# Reading a Modelled Interface: A Minibinder on a YfiR Family Protein

The target is a YfiR family protein from an unclassified member of Coraliomargarita, and the sequence used may be only one domain of it. Everything said here about structure or binding is computed, and nothing has been measured.

Target sequence: MPTTIIMPRVLPWLSAFILLLNMASASHERAIIEENDGKALLIYNIAKFSVWPAGSEPEGAPFTFSLWEDAPLFAAFHNIEGLKAQGHEVLINYHTQDSFPADCKVLVIPKHQLQKFIASKNELKSRPILTVTTDMSVFDAGAMVLVDVVDDRLAFSVNLQAVKASGLEISGNLLRHARKVNF

The binder is a 65-residue minibinder, mostly two helices joined by a loop.

Starting design: DDDDDDDADAEFELLLKLINDVYQLARRYEESNGDGDADDEDFQEIIKSLLKLLFKLSNSFDNVQ

The predicted pose of the binder on its target:
């Protein structure tokens, strides 16, 4: 009789190890996906509760978000296509090339587009375009709103000086929920 | 003018809280259970569904006037 000692449970141990590696990877990927969906949802709501100059939103015109290229954020912003903001249908312009946003209400600027933002600042400065970023360096460069994760919480910060310079308003009630407000 | 500012503030506060509740739920589950079984896949679908509901809730606030 073969004493089949043992092909024992080595395979389950190796399977458990491989599974743990996959779980760590899957957990990391899940966290990134949920984080980007949360960021898009927060950006959408900040835009809904901000104020544009009178006459900026003609009847029947879309409320346009322009996204500079960042594939994870592109995927997250698909969730708001066709929804409403400021009483208008949301339109998303996905920019994969160096195009300047001509007719948008919100411009979303990822980390790797910092230099593009710096180069565009003079043209953006006095236009009523809400500039939103997910990266501190773009916010420090003059973007109006930072949306990031701090202490495992989605949060936002506001450069109120930049907001005022563009003709936009963010209400004091909204600002009370900001993590940081630069005057 | 000033008639709806309190309602808008209450709505944004609620949305910010719910966004973070869902985000924190996902994070706590990862910390507690990271064994990668079928329950994890069901949990991912629950989180995804909750986020989609928050997008729809946000949209309904804009339409309720």
């Amino acid at each position: 009789m073969p004493t089949t000692i043992i092909m024992p449970r080595v395979l389950p141990w190796l399977s458990a190890f491989i599974l743990l590696l996959n779980m760590a990877s899957a957990s990391h990927e899940r966290a990134i996906i949920e984080e980007n969906d949360g960021k898009a949802l927060l950006i959408y709501n900040i835009a809904k509760f901000s104020v544009w100059p009178a006459g900026s939103e003609p009847e029947g015109a879309p409320f346009t978000f322009s996204l500079w290229e960042d594939a994870p954020l592109f995927a997250a912003f698909h969730n708001i296509e066709g929804l409403k903001a400021q009483g208008h249908e949301v339109l998303i312009n996905y920019h994969t090339q160096d195009s300047f946003p001509a007719d948008c209400k919100v411009l979303v600027i990822p980390k790797h587009q910092l230099q593009k933002f710096i180069a565009s600042k003079n043209e953006l400065k006095s236009r009523p375009i809400l500039t939103v970023t997910t990266d501190m360096s773009v916010f420090d460069a003059g973007a109006m709103v930072l949306v990031d994760v701090v202490d495992d919480r989605l949060a936002f910060s506001v450069n109120l000086q930049a907001v005022k310079a563009s003709g936009l308003e963010i209400s004091g009630n909204l600002l009370r929920h900001a993590r940081k407000v630069n005057f | 003018d000033d008639d709806d500012d309190d309602d808008a503030d209450a709505e944004f506060e609620l949305l910010l809280k719910l966004i973070n509740d869902v985000y924190q739920l996902a994070r706590r589950y990862e910390e507690s259970n990271g064994d990668g079984d079928a329950d994890d896949e069901d949990f991912q679908e629950i989180i995804k569904s909750l986020l989609k509901l928050l997008f729809k809730l946000s949209n309904s606030f804009d339409n309720v006037q």

Its first helix lies along a mixed surface. Near the start of that helix, binder Phe12 packs into a cluster of target residues: Leu42, Asn45, Ile46, Phe49, Phe156, Leu174 and His177. Further along, binder Asn20 and Tyr23 reach target Arg153, Leu154 and Glu35. The second helix places Leu54 and Phe55 against target Leu41, Asn79 and Ile80, while Ser58 and Asn59 make polar contacts near target Asn45 and Lys84. The acidic Asp62 follows, close to target Lys84. This design is the first reference, and each candidate below is compared with the reference of its moment.

## 1. Leu16 to Met, Ile19 to Leu, Asn59 to Gln

Three substitutions arrive together. In the reference, Leu16 packs on target Leu42 and Ile19 on target Leu41. Asn59 packs on target Leu83 and hydrogen-bonds to the backbone of target Lys84.

The candidate is expected to be a weaker binder, so the starting design remains the reference. Met16 keeps Leu42, but Leu19 moves to target Gly38 and Leu154. Gln59 bonds to target Tyr44 instead of the Lys84 backbone. That lost bond may matter, though the three changes cannot be separated.

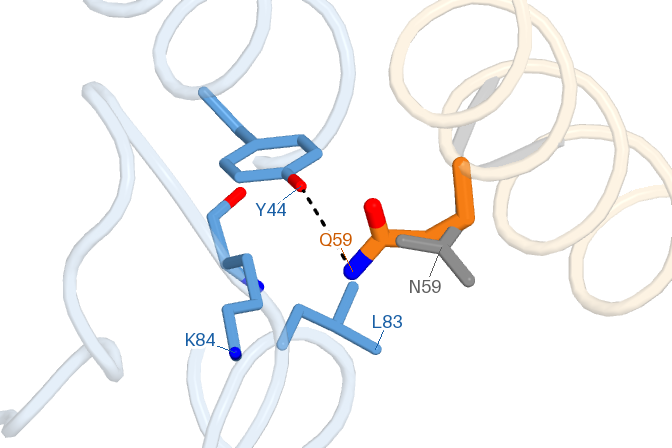
Binder Asn59 (gray) replaced by Gln (orange), with the old binder laid onto the new pose and target Tyr44, Leu83 and Lys84 in blue. In every panel, a dashed line is a polar contact in that particular model; some don't hold up in repeat predictions, and the text doesn't count them.

## 2. Glu11 to Ile

Glu11 sits on the first helix, one turn from Ala8, and only grazes target Phe49.

With this substitution the modelled interface improves, and the candidate becomes the reference. Ile11 now packs against Phe49, and binder Asn59 gains a hydrogen bond to target Tyr44. A likely reason is that a greasy side chain suits an aromatic neighbor better than a charged one.

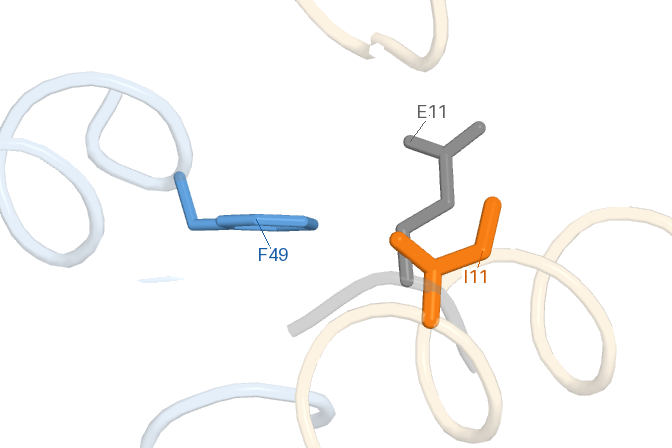
Binder Glu11 to Ile beside target Phe49.

## 3. Asn20 to Ser

Asn20, midway along the first helix, packs on target Arg153 and Leu154, and its side chain hydrogen-bonds to the Leu154 backbone.

The candidate is expected to be a weaker binder, and the reference stands. Ser20 makes only slight contact with Arg153. Nearby, Gln24 gives up its bond to the backbone of target Asp152 to pack on Arg153, and Asn59 loses its bond to Tyr44. Serine is probably too short to do asparagine's work here.

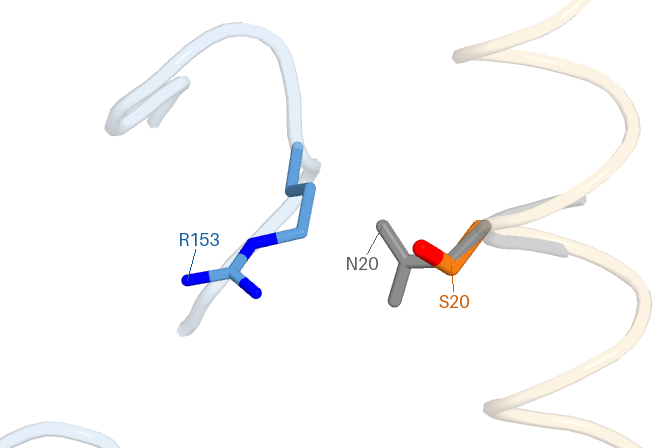
Binder Asn20 to Ser, with the old binder laid onto the new pose and target Arg153 shown.

## 4. Phe12 to Met, Leu51 to Tyr, Asn59 to Ile

Phe12 fills the aromatic and greasy cluster described at the start. Leu51, on the second helix, packs on target Asp37. Asn59 packs on Leu83 and hydrogen-bonds to both Tyr44 and the Lys84 backbone.

The modelled interface deteriorates, and the reference is kept. Met12 loses target Asn45 and Ile46. Ile59 keeps Leu83 but, having no polar group in its side chain, forfeits both hydrogen bonds. Tyr51 actually adds contacts, to target Gly38 and the Glu34 backbone. The losses at 12 and 59 are plausible causes, but their shares are unknown.

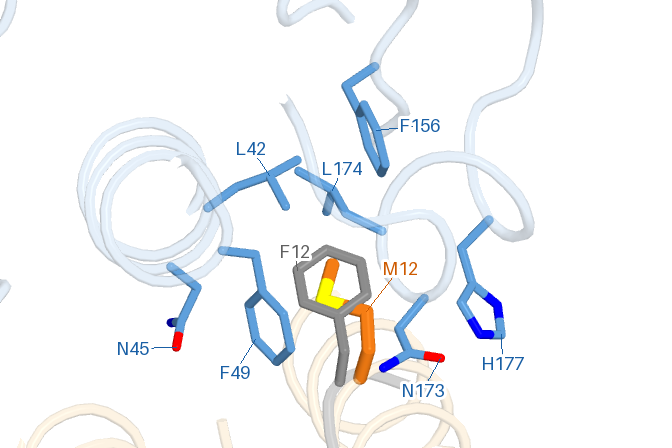
Binder Phe12 to Met among target Leu42, Asn45, Phe49, Phe156, Asn173, Leu174 and His177.

## 5. Glu41 to Asp

Glu41 lies on the second helix and has no steady contact with the target.

Predicted binding is essentially unchanged, and the reference carries on. Asp41 touches nothing on the target either. Both residues are acidic, so a swap away from the interface would be expected to matter little.

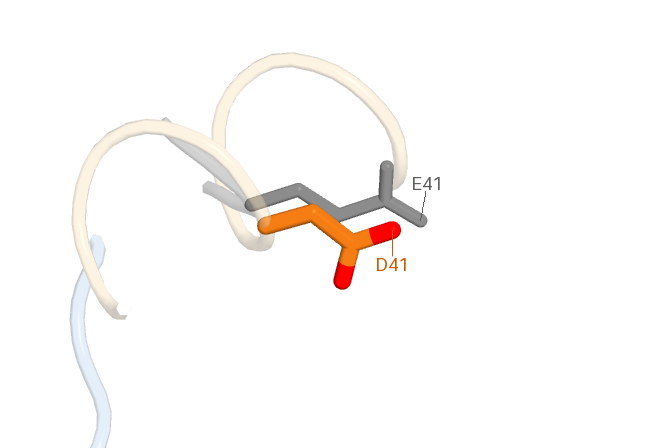
Binder Glu41 to Asp, with the old binder laid onto the new pose and no target residue near enough to draw.

## 6. Asp9 to Ala, Leu16 to Ser, Glu30 to Tyr

Asp9 packs on target Asn173, forms a salt bridge with target Arg176 and hydrogen-bonds to target His177. Leu16 packs on Leu42. Glu30, near the end of the first helix, just brushes target Ser27 and Ala31.

The candidate is predicted to bind about as well as the reference, which is retained. Ala9 keeps only Asn173, and Ser16 hardly reaches Leu42. Tyr30, by contrast, packs on and hydrogen-bonds to target Glu34. Gains at 30 may offset losses elsewhere, but the group does not show this directly.

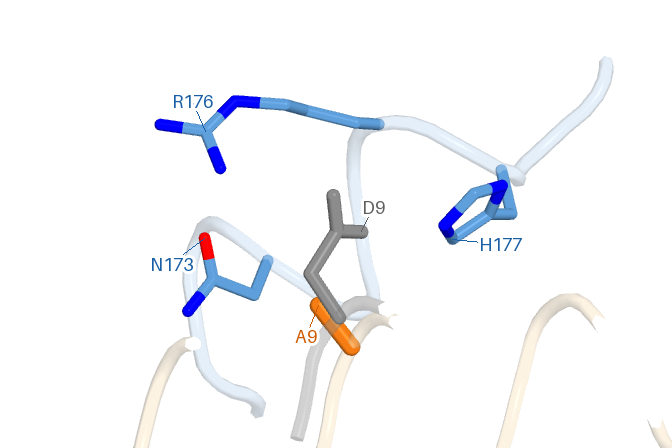
Binder Asp9 to Ala near target Asn173, Arg176 and His177.

## 7. Glu30 to Tyr, Gly34 to Pro, Gln65 to Arg

Glu30 has the same faint contacts as before. Gly34, in the loop between the helices, touches nothing steadily. Gln65, the last residue, packs on target Phe49.

This candidate is expected to be a stronger binder and becomes the reference. The pose shifts somewhat. Tyr30 packs on target Ala31, Arg65 keeps Phe49 and adds a hydrogen bond to the backbone of target Lys48, and binder Ala26 now meets target Glu34. Pro34 still makes no contact. The added contacts at 30 and 65 may help, but no single substitution can claim the gain.

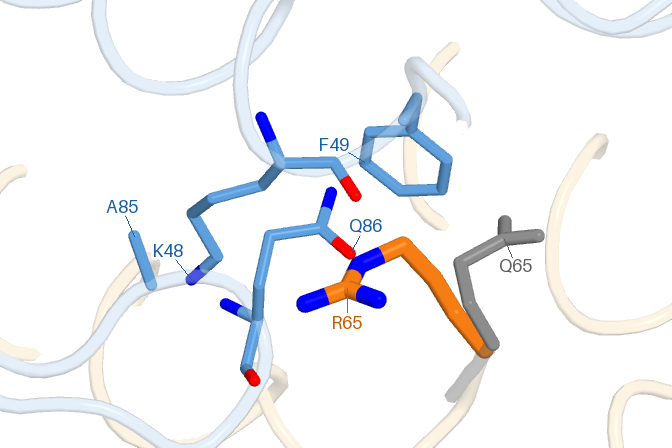
Binder Gln65 to Arg near target Lys48, Phe49, Ala85 and Gln86.

## 8. Leu51 to Phe

Leu51 again packs only on target Asp37, from the second helix.

The modelled interface improves, and the Phe51 candidate is the new reference. Phe51 spans target Glu34, Asp37, Gly38 and Leu41, and binder Ile19 picks up Leu42, while Tyr23 loses Asp152. The larger aromatic ring probably covers more of this surface than leucine can.

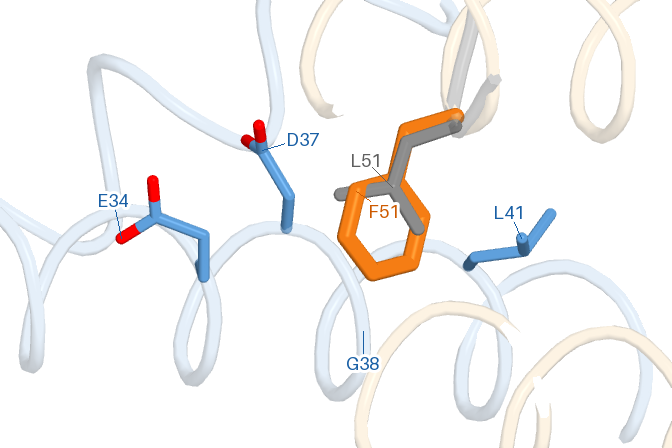
Binder Leu51 to Phe against target Glu34, Asp37, Gly38 and Leu41.

## 9. Asn59 to Ser

Asn59 packs on Leu83 and hydrogen-bonds to Tyr44 and to the Lys84 backbone.

No clear change in binding is predicted, and the reference stays. Ser59 loses Tyr44 but keeps both Leu83 and the Lys84 backbone bond. Serine is small yet still polar, which may be enough here.

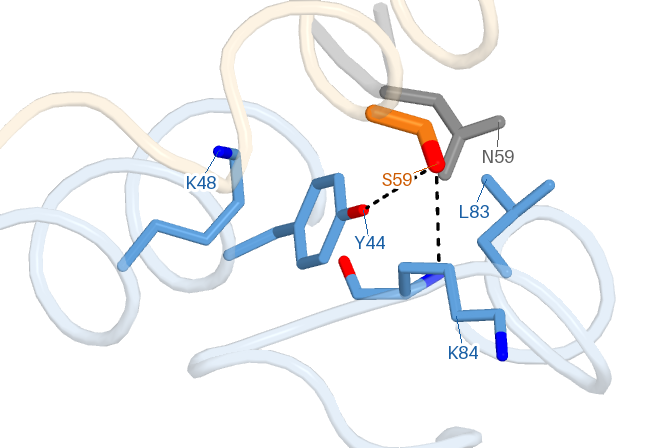
Binder Asn59 to Ser near target Tyr44, Lys48, Leu83 and Lys84.

## 10. Ala8 to Asp, Asp9 to Ala, Tyr23 to Leu

Ala8 packs on target Phe49, and Asp9 has its contacts with Asn173, Arg176 and His177. Tyr23 packs on target Glu34, Glu35, Val149 and Leu154, with a hydrogen bond to Glu35.

The candidate comes out level with the reference, which is not replaced. Asp8 still meets Phe49, and Ala9 keeps only Asn173. Leu23 loses Val149 and the bond to Glu35, but binder Arg27 forms a salt bridge with that same Glu35. This new pairing of opposite charges may compensate in part.

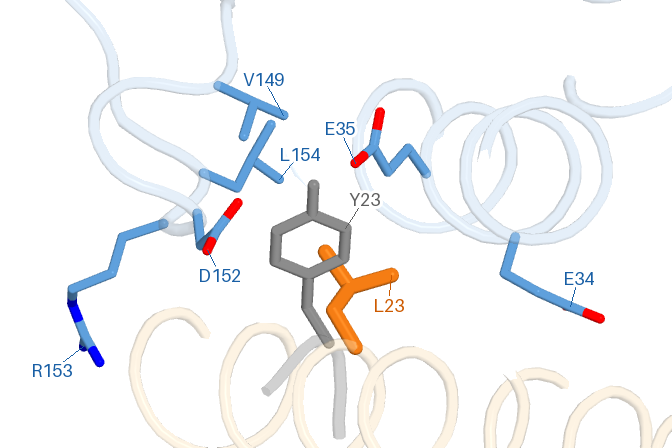
Binder Tyr23 to Leu near target Glu34, Glu35, Val149, Asp152, Arg153 and Leu154.

## 11. Asp5 to Ala

Asp5, at the beginning of the first helix, hydrogen-bonds to target Asn173 through its own backbone.

Predicted binding barely moves, and the reference is unchanged. Ala5 makes the same bond. Since the backbone rather than the side chain makes it, losing the acid would be expected to cost little.

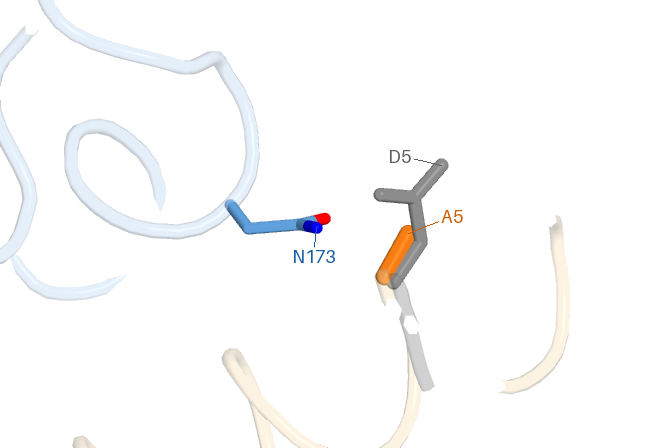
Binder Asp5 to Ala, with the old binder laid onto the new pose and target Asn173 shown.

## 12. Val64 to Pro

Val64, in the tail after the second helix, lightly brushes target Phe49.

The candidate is predicted to match the reference, which remains in place. Pro64 has no steady contact, and binder Asp62 drops its bond to the backbone of target Ala85. So slight a contact probably had little to give.

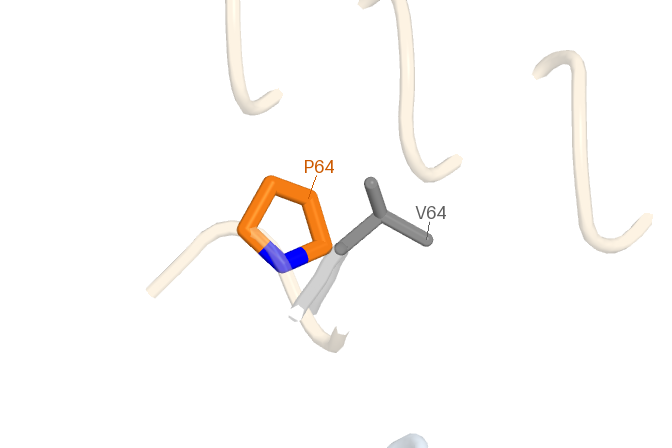
Binder Val64 to Pro, with the old binder laid onto the new pose and no target residue near enough to draw.

## 13. Ala8 to Asp, Tyr23 to Leu, Asp35 to Gly

Ala8 and Tyr23 have the contacts described for candidate 10. Asp35, in the loop between the helices, just grazes target Met23.

Again no clear difference is predicted, and the reference holds. Asp8 keeps Phe49, Leu23 keeps Glu34, Glu35 and Leu154, and Gly35 only skims target Arg30. Binder Asp62 loses its salt bridge with target Lys48, though Ser58 gains a hydrogen bond to that lysine. Leucine's retained packing may explain why the loss of tyrosine's polar group is tolerated.

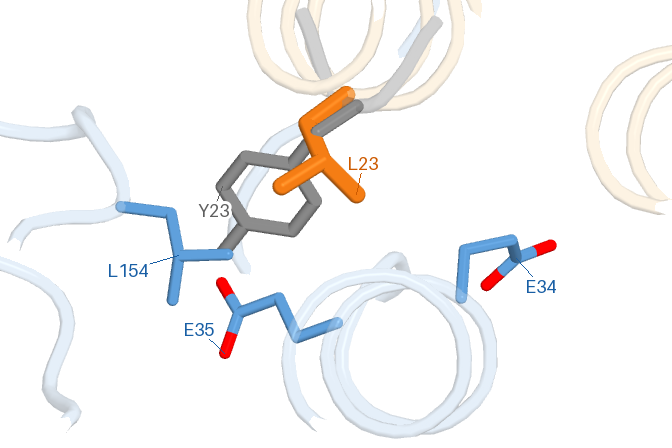
Binder Tyr23 to Leu, with the old binder laid onto the new pose and target Glu34, Glu35 and Leu154 shown.

## 14. Ala26 to Val

Ala26 packs on target Glu34 from the first helix.

The candidate is expected to be a weaker binder, and the reference is kept. Val26 still packs on Glu34, while neighboring Tyr23 trades its bond to Glu35's side chain for one to that residue's backbone and leaves Val149. The bulkier valine may disturb its surroundings, but the contacts do not settle the matter.

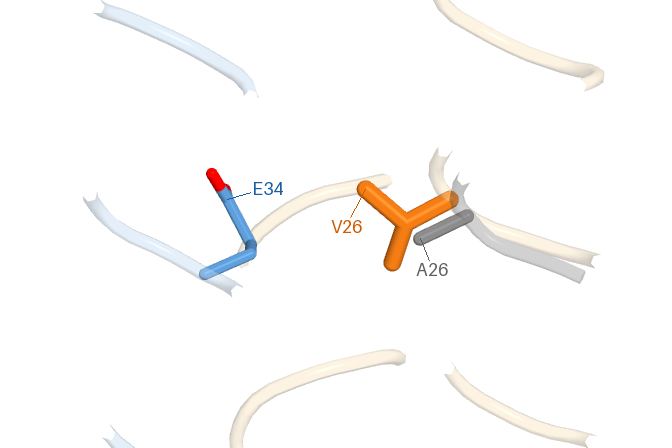
Binder Ala26 to Val beside target Glu34.

## 15. Asn20 to Trp

Asn20 still packs on Arg153 and Leu154 and bonds to the Leu154 backbone.

The modelled interface deteriorates, and the reference survives. Trp20 packs on Arg153 alone. Asp9 loses His177, and both Leu16 and Ile19 lose Leu42. Tryptophan is probably too large to fit here without disturbing its neighbors.

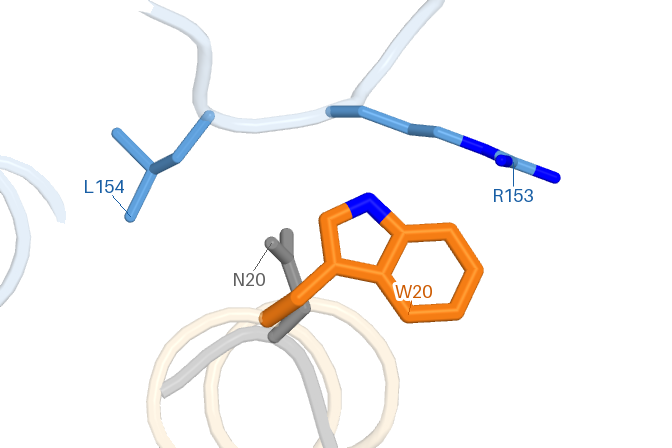
Binder Asn20 to Trp, with the old binder laid onto the new pose and target Arg153 and Leu154 shown.

## 16. Ala8 to Gly

Ala8 packs on target Phe49 near the start of the first helix.

Predicted binding is much the same, and the reference does not change. Gly8 only skims Phe49 and Asn173. Alanine's side chain is a single methyl group, so its removal takes little away.

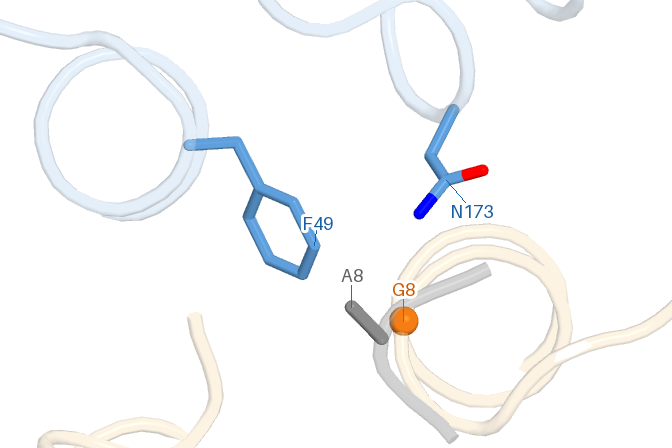
Binder Ala8 to Gly near target Phe49 and Asn173.

## The final design

The best design overall is the reference set by Leu51 to Phe. It carries Ile11, Tyr30, Pro34, Phe51 and Arg65, and is predicted to be a far stronger binder than the starting design.

Final design: DDDDDDDADAIFELLLKLINDVYQLARRYYESNPDGDADDEDFQEIIKSLFKLLFKLSNSFDNVR

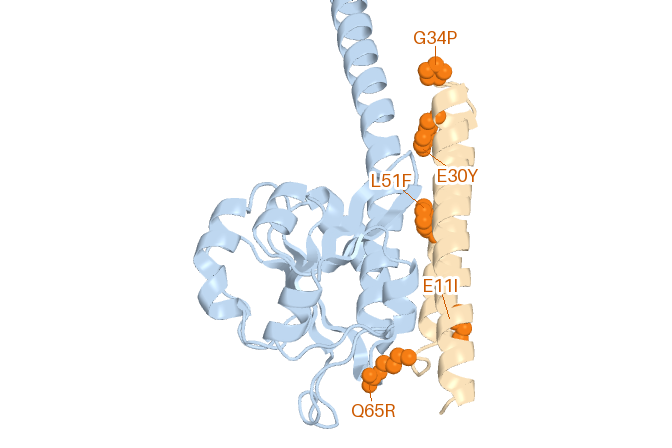
The whole final complex, with the target pale blue, the binder pale orange and the side chains that differ from the start as orange spheres.

## What this target wants from a binder

The predictions favor a broad aromatic at position 51, where phenylalanine covers target Glu34, Asp37, Gly38 and Leu41. They also favor a greasy residue over a charged one at position 11, although Ile11's contact with Phe49 is not among the steady ones in the final model. Phe12 anchors the cluster around target Phe49, Phe156 and Leu174. Keeping it looks sensible, but its only replacement, methionine, was tried alongside other changes.

Position 20 gives the clearest warning: serine and tryptophan, each tried alone, are both predicted to weaken binding, so asparagine's size and polarity seem to suit target Leu154 and its backbone. Alanine is preferred to valine at 26. At 59, a small polar residue that can bond to the Lys84 backbone seems sufficient, since serine matches asparagine; glutamine and isoleucine appeared only in weaker groups.

Other positions are more forgiving. Glycine is tolerated at 8, and leucine at 23 and alanine at 9 appear in groups that hold level. Tyr30 and Arg65 add plausible contacts, but their separate value is unresolved. Above all, the predictions advise against giving up polar contacts around Leu154 and Lys84, or forcing bulk into positions 20 and 26.